# Fitting an antibody to a helical face of a STAS domain

Small side chains leave shallow hydrophobic patches on a helix, while nearby arginines and glutamines need water or polar partners. An antibody must cover the former without stranding the latter. That is the problem at this site on a STAS domain-containing protein from Jatrophihabitans.

Target sequence: MAASAPHEHRPAEAVPFVGVEVATLSADHLRASLRVTGTVLPSSAPMLTSVLRTHLASGRRYLRVDLAAASVTDPEVIQTLVAARRSVSALGGMLVFDNAGPRVVDAIRRATLYVRADQLTSAS

Starting antibody Fv: VH: EVQLVESGGGLVQPGGSLRLSCAASGFTLSNYLIHWVRQAPGKGLEWVASISTVGGITYYADSVKGRFTISADTSKNTAYLQMNSLRAEDTAVYYCAREPLLNLGGEFDYWGQGTLVTVSS VL: DIQMTQSPSSLSASVGDRVTITCRASQSIGIFLAWYQQKPGKAPKLLIYSASTLQSGVPSRFSGSRSGTDFTLTISSLQPEDFATYYCQQYVDDDPLTFGQGTKVEIK

Predicted structure:
């Protein structure tokens, strides 16, 4: 749906498609590539995190999310993406956001400072 | 049934050391962060340290950096907190708790019963 | 660092009362907030996560809500087993845990 819808009612009764689409472009036993289309808001971010959870439950740990067709500027959505990246890293994987806008890039750059794996000492 | 059981608490003099254990059952550590949270008598909750076994990532509160070391042994499904150079202010009940990583959340859904550490001369 | 300011520090209430506990974050934390209940001598128990999602097995008289950086735990009709200390916790910061100082709910 183009941005021609002048005014919409909340909640989701007879509203034309106005929202977020998350498509899996490819997947294998370890990896998945996704594309997000539309403006991601706090109310629609669960569509993305639900797809990510499904891939993680299937054992995938290397996830790419293409944001070229998406708008991600809401601070709460960005916090959700950063938290997801942290959890995937803690699972021994990697979550990458391709074509991310500057707010997402800045948030990820700040979060990258938590890598301490090489400094960990094992229990005796 | 999901359980976390802490052990290794006790009485120790200032400057001493203790090693706490957090034995997990009903789940494997690989899909969770394990956290240590302490509670001084009559006080609130204070996060201490966290570990991801597969990711090899550790986090420490500033109050314990350089003195405490968190670790895990996946073959025993157990996390540990090595506490060195103990101080009176480290006196607390120490809880371990788990954070499910597959949910992409940060909440602690299960906690152990706690083990008391008393640092006193 | 994100400070969590919890109020009140204590309250007295009767069985059947509606109880409201608030937690204010010093900056935006989105919905990354949990509520825990702790009874004397026991470990904390998760009640609510993501600001308003009820943990499995928790009675429906518990609810959570959010307005900006203000978060509220509500017990719609207080029961004898609800007398406890309640903590909020944020989990958005790089020190993954900051708890509120707690609210003790006492009888009368």
């Amino acid at each position: 749906m183009a941005a021609s819808a002048p005014h919409e009612h909340r909640p989701a009764e007879a509203v034309p498609f106005v929202g977020v689409e998350v498509a899996t472009l490819s997947a294998d036993h370890l990896r998945a590539s996704l594309r997000v289309t539309g403006t991601v808001l706090p109310s629609s971010a669960p569509m993305l995190t639900s797809v990510l959870r499904t891939h993680l439950a299937s054992g995938r740990r290397y996830l790419r999310v293409d944001l070229a067709a998406a708008s991600v500027t809401d601070p709460e959505v960005i916090q959700t993406l950063v938290a997801a990246r942290r959890s995937v890293s803690a699972l021994g994987g990697m979550l990458v956001f391709d074509n991310a806008g500057p707010r997402v890039v800045d948030a990820i750059r700040r979060a990258t400072l938590y890598v301490r794996a090489d400094q960990l000492t094992s229990a005796s | 049934e999901v359980q976390l059981v802490e052990s290794g608490g006790g009485l120790v003099q200032p400057g001493g050391s203790l090693r706490l254990s957090c034995a997990a059952s009903g789940f494997t550590l690989s899909n969770y962060l394990i956290h240590w949270v302490r509670q001084a008598p009559g006080k609130g909750l204070e996060w201490v340290a966290s570990i991801s076994t597969v990711g090899g990532i550790t986090y420490y509160a500033d109050s314990v950096k350089g003195r405490f070391t968190i670790s895990a042994d996946t073959s025993k499904n157990t996390a540990y907190l090595q506490m060195n150079s103990l101080r009176a202010e480290d006196t607390a009940v120490y809880y371990c708790a788990r954070e499910p990583l597959l949910n992409l959340g940060g909440e602690f859904d299960y906690w152990g019963q706690g083990t008391l550490v008393t640092v006193s001369s | 660092d994100i400070q969590m300011t919890q109020s009140p520090s204590s309250l007295s209430a009767s069985v059947g009362d509606r109880v409201t506990i608030t937690c204010r974050a010093s900056q935006s934390i989105g919905i990354f907030l949990a509520w825990y209940q702790q009874k004397p001598g026991k470990a904390p128990k998760l009640l609510i996560y993501s600001a308003s999602t009820l943990q499995s097995g928790v009675p429906s008289r518990f609810s959570g809500s959010r307005s900006g950086t203000d978060f509220t735990l509500t017990i719609s009709s207080l029961q004898p087993e609800d007398f406890a200390t309640y903590y909020c916790q944020q989990y958005v910061d790089d020190d993954p845990l900051t708890f509120g100082q707690g609210t003790k709910v006492e009888i009368k």

Nothing here is measured in a lab: the structures are predicted, and each effect is judged by a computed assessment of the interface. Numbering is sequential along each chain. Antibody residues carry VH or VL, and residues without a prefix are the target's.

In the starting model, VH CDR-H3 lays leucines across the helices, CDR-H1 and CDR-H2 gather around Ala90 and Leu91, and VL CDR-L1 meets Gln79. Each variant is built on the running best and compared with it.

## 1. VL D93N

With VL D93N in CDR-L3, computed binding goes up. VL Asp93 has no stable partner on the target, whereas the asparagine rests against Val82. A neutral amide costs less to desolvate than a carboxylate, which may let it approach that nonpolar side chain. The swap joins the running best.

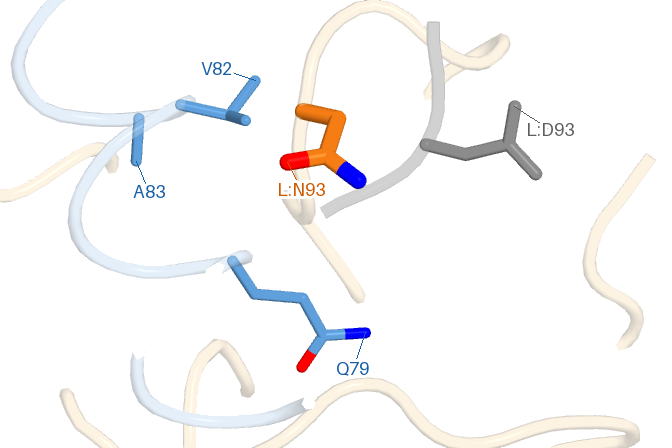
VL D93N near Gln79, Val82 and Ala83, with the old binder laid onto the new pose, the old side chain gray, the new one orange and target residues blue. Throughout, dashed lines are the polar contacts of just the one model drawn; the discussion ignores those that don't recur across predictions.

## 2. VH S30N

VH S30N, in CDR-H1, gives a predicted gain. Serine and asparagine both merely graze Leu91. Elsewhere, a backbone hydrogen bond appears between VH Thr58 and Gln119, so the effect may be indirect, but the local contacts do not explain it. The swap is carried forward.

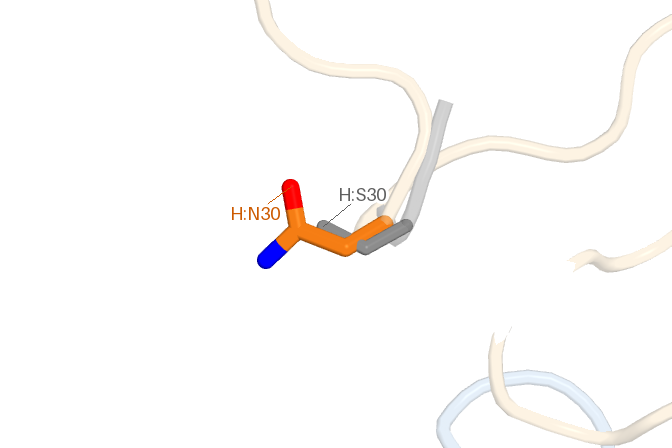
VH S30N, with no target residue close enough to draw.

## 3. VH L104V

VH L104V, in CDR-H3, is predicted to bind far worse. The leucine lies among Leu52, Arg53, Leu56 and Ala84. Valine keeps Ala84 but otherwise meets Thr80 and Ala83, and the pose shifts. VH Leu101 gains contacts with Arg53, Leu56 and Ala57, while VH Asn31 slips off Leu91, VH Ile57 leaves Ser89 and the VH Thr58 bond breaks.

Valine is shorter and branches next to the backbone, so it probably cannot fill the same hollow between helices. Leucine stays.

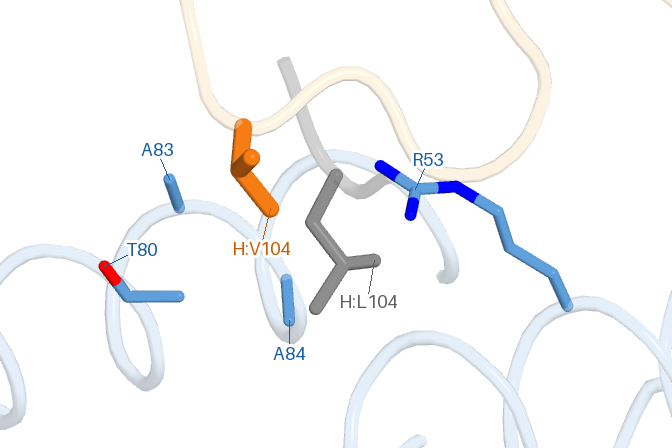
VH L104V with Arg53, Thr80, Ala83 and Ala84, the old binder laid onto the new pose.

## 4. VH G55Y + Y59F

The CDR-H2 pair VH G55Y + Y59F ranks much lower. VH Gly55 makes a backbone-to-backbone hydrogen bond with Ala90; tyrosine gives this up and leans on Gly92. VH Tyr59 skims Arg86, Val115 and Asp118, whereas phenylalanine settles against Val115. VL Asp94 reaches Ala111, but the VH Ile57 contact with Ser89 and the VH Thr58 bond are lost.

Glycine may permit a close backbone approach that a ring obstructs, although the missing hydroxyl at VH position 59 could also matter. Neither swap is kept.

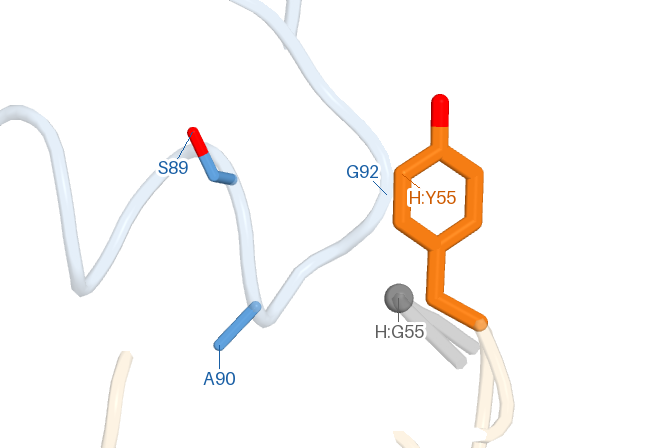
VH G55Y beside Ser89, Ala90 and Gly92.

## 5. VH I57L

VH I57L leaves computed binding about level. In this CDR-H2 position isoleucine touches Ser89; leucine adds Ala90, while the VH Thr58 bond to Gln119 disappears. The isomers have similar bulk, and the site appears tolerant of where the branch falls. The running best keeps isoleucine.

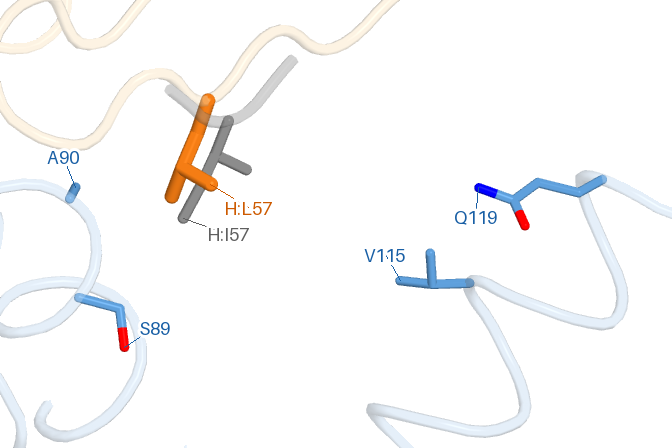
VH I57L among Ser89, Ala90, Val115 and Gln119.

## 6. VH L101I + N103D

The calculation strongly disfavors VH L101I + N103D, both in CDR-H3. Isoleucine covers Ser87, Ala90 and Leu91 just as leucine does, and aspartate, like asparagine, only brushes Arg53, forming no salt bridge.

These contacts do not account for the drop. The branching of isoleucine could strain the loop, or the new charge could pay a desolvation cost, but the pair does not separate these possibilities. Both swaps are dropped.

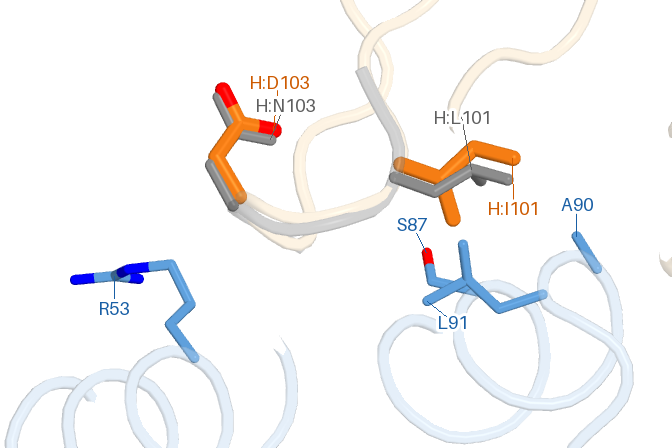
VH L101I + N103D with Arg53, Ser87, Ala90 and Leu91.

## 7. VL D94E

For VL D94E in CDR-L3, the prediction is essentially unchanged. The aspartate has no lasting contact in this model, and the longer glutamate just reaches Val82, Ala107, Arg110 and Ala111. Such glancing contact probably contributes little, even with an arginine nearby. Aspartate remains.

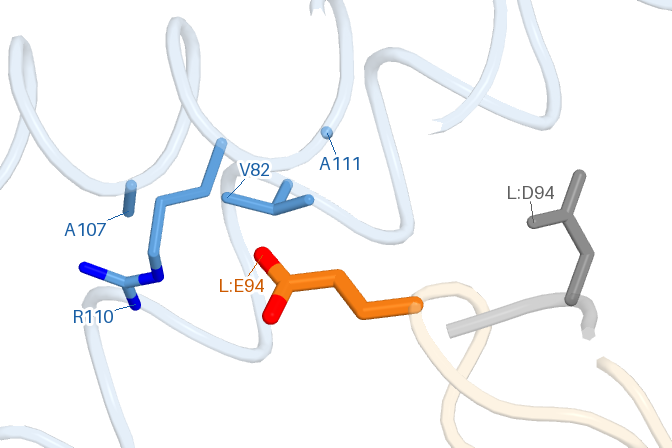
VL D94E near Val82, Ala107, Arg110 and Ala111, the old binder laid onto the new pose.

## 8. VH L33W + L101Y

VH L33W + L101Y brings a large predicted loss. Beforehand, VH Leu33 in CDR-H1 and VH Leu101 in CDR-H3 both bear on Ala90, with the latter also covering Ser87 and Leu91. The variant cannot be placed reliably, so its contacts cannot be read. Two large rings may overcrowd this spot, though either alone might be responsible. The leucines are retained.

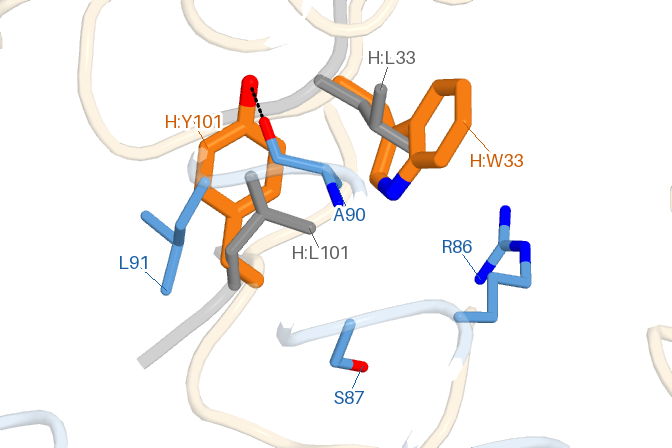
VH L33W + L101Y with Arg86, Ser87, Ala90 and Leu91.

## 9. VH T53P + P100N

VH T53P + P100N ranks higher. Neither position, in CDR-H2 and CDR-H3 respectively, holds a steady target contact before or after. Elsewhere, VH Val54 leaves Leu91, the VH Thr58 bond goes, and VH Glu99 loses its salt bridge to Arg86.

The contacts therefore offer no explanation. Proline restricts the backbone, so adding one to a loop and removing one from another may change how the loops present their side chains. Neither swap can be credited alone, and both enter the running best.

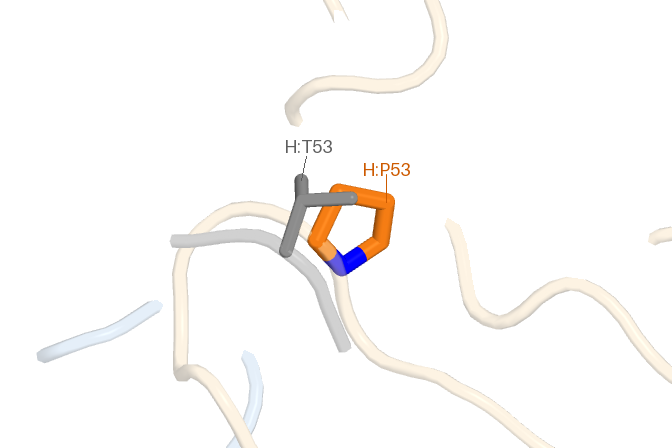
VH T53P, with no target residue near enough to show.

## 10. VH I57L

On this new background, VH I57L ranks about the same as the running best. Isoleucine now spans Ser89, Ala90 and Gln119; leucine holds only Ala90, while the VH Thr58 bond to Gln119 returns. That bond has now been lost and gained with this swap to no clear effect, suggesting it carries little weight. Isoleucine stays.

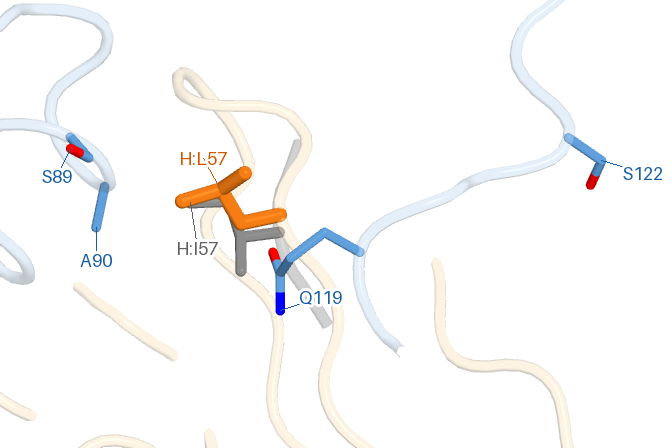
VH I57L beside Ser89, Ala90, Gln119 and Ser122.

## 11. VL I31Y

VL I31Y, in CDR-L1, makes no appreciable difference to computed binding. Neither side chain engages the target steadily, although the neighboring VL Gly30 and VL Phe32 do. The ring presumably finds room without finding a partner, and the swap is not adopted.

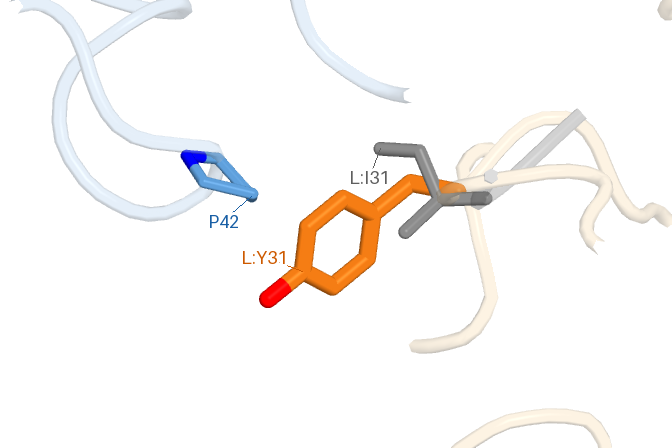
VL I31Y with the target's Pro42.

## 12. VH N31W + VL D94Q

Computed binding goes down sharply with VH N31W + VL D94Q. VH Asn31 hydrogen-bonds to Arg61 and touches Leu91; tryptophan keeps only the Leu91 contact. VL Asp94, which in the running best now forms a salt bridge with Arg86 and lies against Tyr114, becomes a glutamine that simply rests on Arg86. VH Glu99 regains its bridge to that arginine.

Because Arg86 finds another acid, the lost Arg61 bond or the bulk of tryptophan is a plausible cause, but neither swap is isolated. Both are set aside.

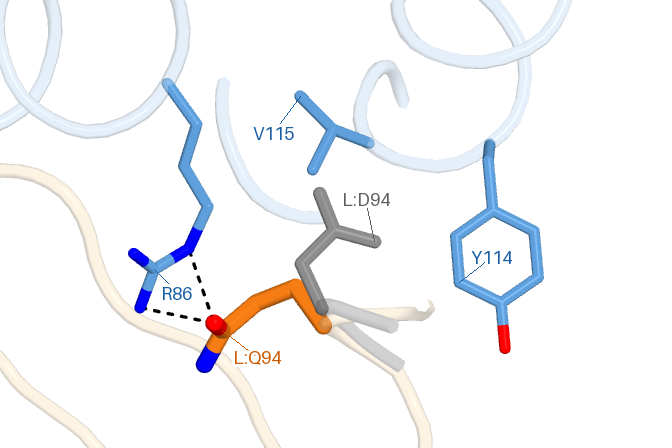
VL D94Q with Arg86, Tyr114 and Val115.

## 13. VH F108L

The calculation is indifferent to VH F108L. This CDR-H3 position has no stable target contact as either phenylalanine or leucine. The bridge from VL Asp94 to Arg86 disappears without a clear penalty, which suggests it is dispensable. The running best is unchanged.

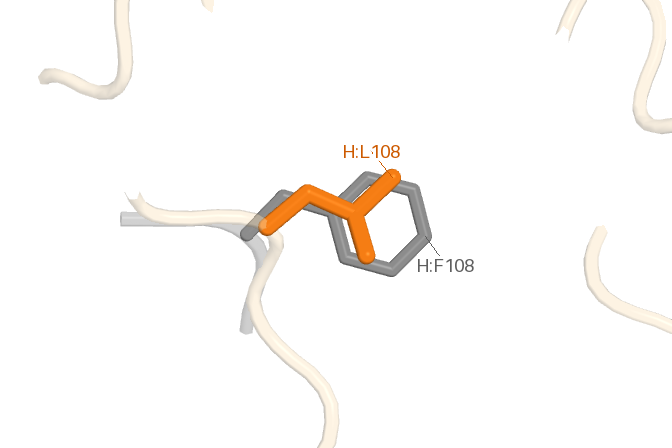
VH F108L, with no target residue within drawing range.

## 14. VH I57L + VL I31Y

Together, VH I57L + VL I31Y give neither a predicted gain nor a predicted loss. The VH leucine retains Ser89 and Ala90 but releases Gln119, and the VL tyrosine, like isoleucine, finds no steady partner. The VL Asp94 bridge again lapses. Swaps that are neutral separately show no sign of cooperating, and neither is carried forward.

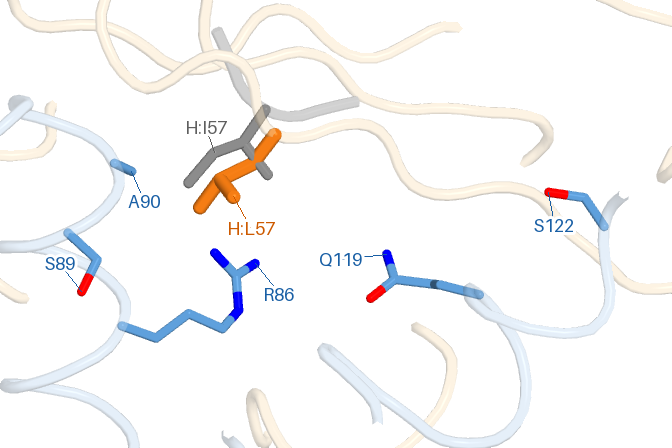
VH I57L with Arg86, Ser89, Ala90, Gln119 and Ser122.

## 15. VH S52R + T58Q

VH S52R + T58Q, both in CDR-H2, is predicted to bind much worse. VH Ser52 sits against Ala90 and hydrogen-bonds to its backbone. Arginine keeps the contact but not the bond, and VH Gly55 loses its own bond to Ala90. At VH position 58, glutamine gives up threonine's faint contacts with Asp118 and Ser122.

A long arginine probably disrupts the close fit that a small hydroxyl allows, although glutamine may contribute. The pair is discarded.

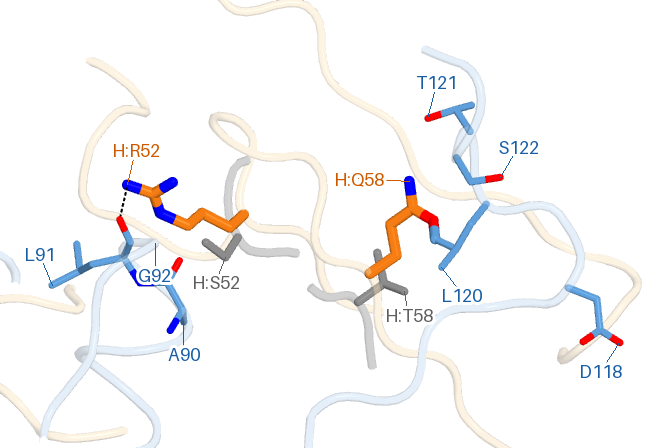
VH S52R + T58Q with Ala90, Leu91, Gly92, Asp118, Leu120, Thr121 and Ser122.

## 16. VL D95S

With VL D95S in CDR-L3, computed binding holds roughly steady. Aspartate and serine both sit at the fringe of Tyr114. VH Tyr59 gains Val115, VL Pro96 gains Tyr114, and VH Glu99 replaces VL Asp94 as the salt-bridge partner of Arg86. The charge at VL position 95 seems unnecessary, but removing it offers no advantage, so aspartate stays.

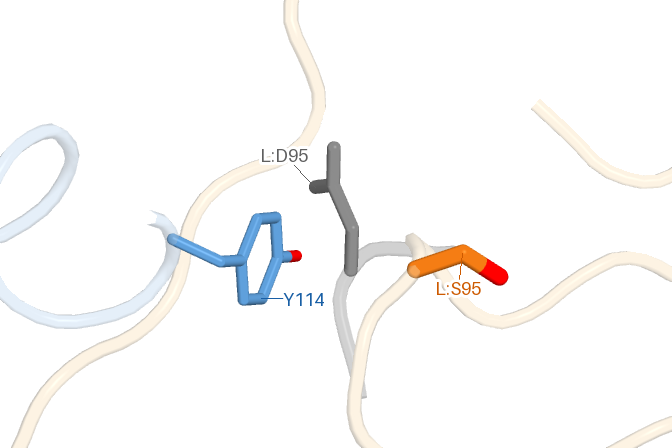
VL D95S beside Tyr114.

## The overall best

Variant 9 is the overall best, carrying VH S30N + T53P + P100N and VL D93N. It is predicted to bind far better than the start, with a confidently modelled interface.

Final sequence: VH: EVQLVESGGGLVQPGGSLRLSCAASGFTLNNYLIHWVRQAPGKGLEWVASISPVGGITYYADSVKGRFTISADTSKNTAYLQMNSLRAEDTAVYYCARENLLNLGGEFDYWGQGTLVTVSS VL: DIQMTQSPSSLSASVGDRVTITCRASQSIGIFLAWYQQKPGKAPKLLIYSASTLQSGVPSRFSGSRSGTDFTLTISSLQPEDFATYYCQQYVNDDPLTFGQGTKVEIK

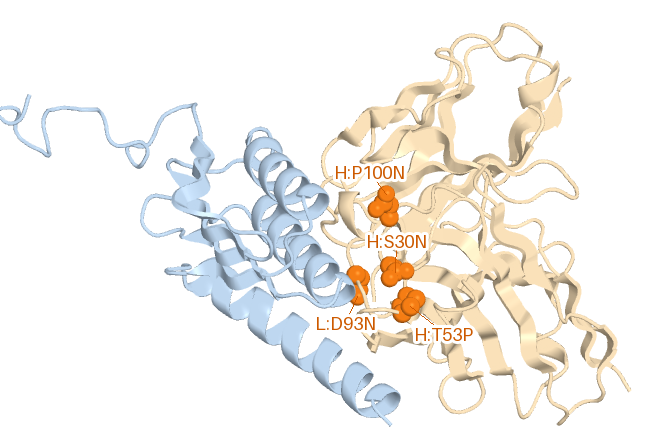
The final complex, with the target pale blue, the binder pale orange and side chains that differ from the start as orange spheres.

## What this target wants from a binder

The predictions favor an aliphatic CDR-H3 core: VH Leu104 among Leu52, Arg53, Leu56 and Ala84, VH Leu102 against Leu56 and Leu91, and VH Leu101 over Ser87, Ala90 and Leu91. The evidence is clearest at VH position 104, where valine alone causes a large predicted loss.

Around that core, they favor small residues, VH Ser52 and VH Gly55, that hydrogen-bond to Ala90, and a polar VH Asn31 for Arg61. VH position 57 accepts isoleucine or leucine. Arg86 meets the hydroxyl-bearing VH Tyr59 and the acidic VL Asp94, though that salt bridge appears dispensable. Further along, the VL Ser28 and VL Gly30 backbones bond to Gln79, VL Phe32 covers Gln79, Thr80 and Ala83, and framework VL Arg66 pairs with Glu76; no swap tests these.

The calculation argues against shortening VH Leu104 and, on the evidence of paired swaps only, against altering VH Leu101 or adding bulk around Ala90 and Leu91. Its gains come from loop positions at the margins, including a neutral amide at VL position 93. None of those side chains is a main contact in the final model, so they probably help by tuning how the existing interface fits.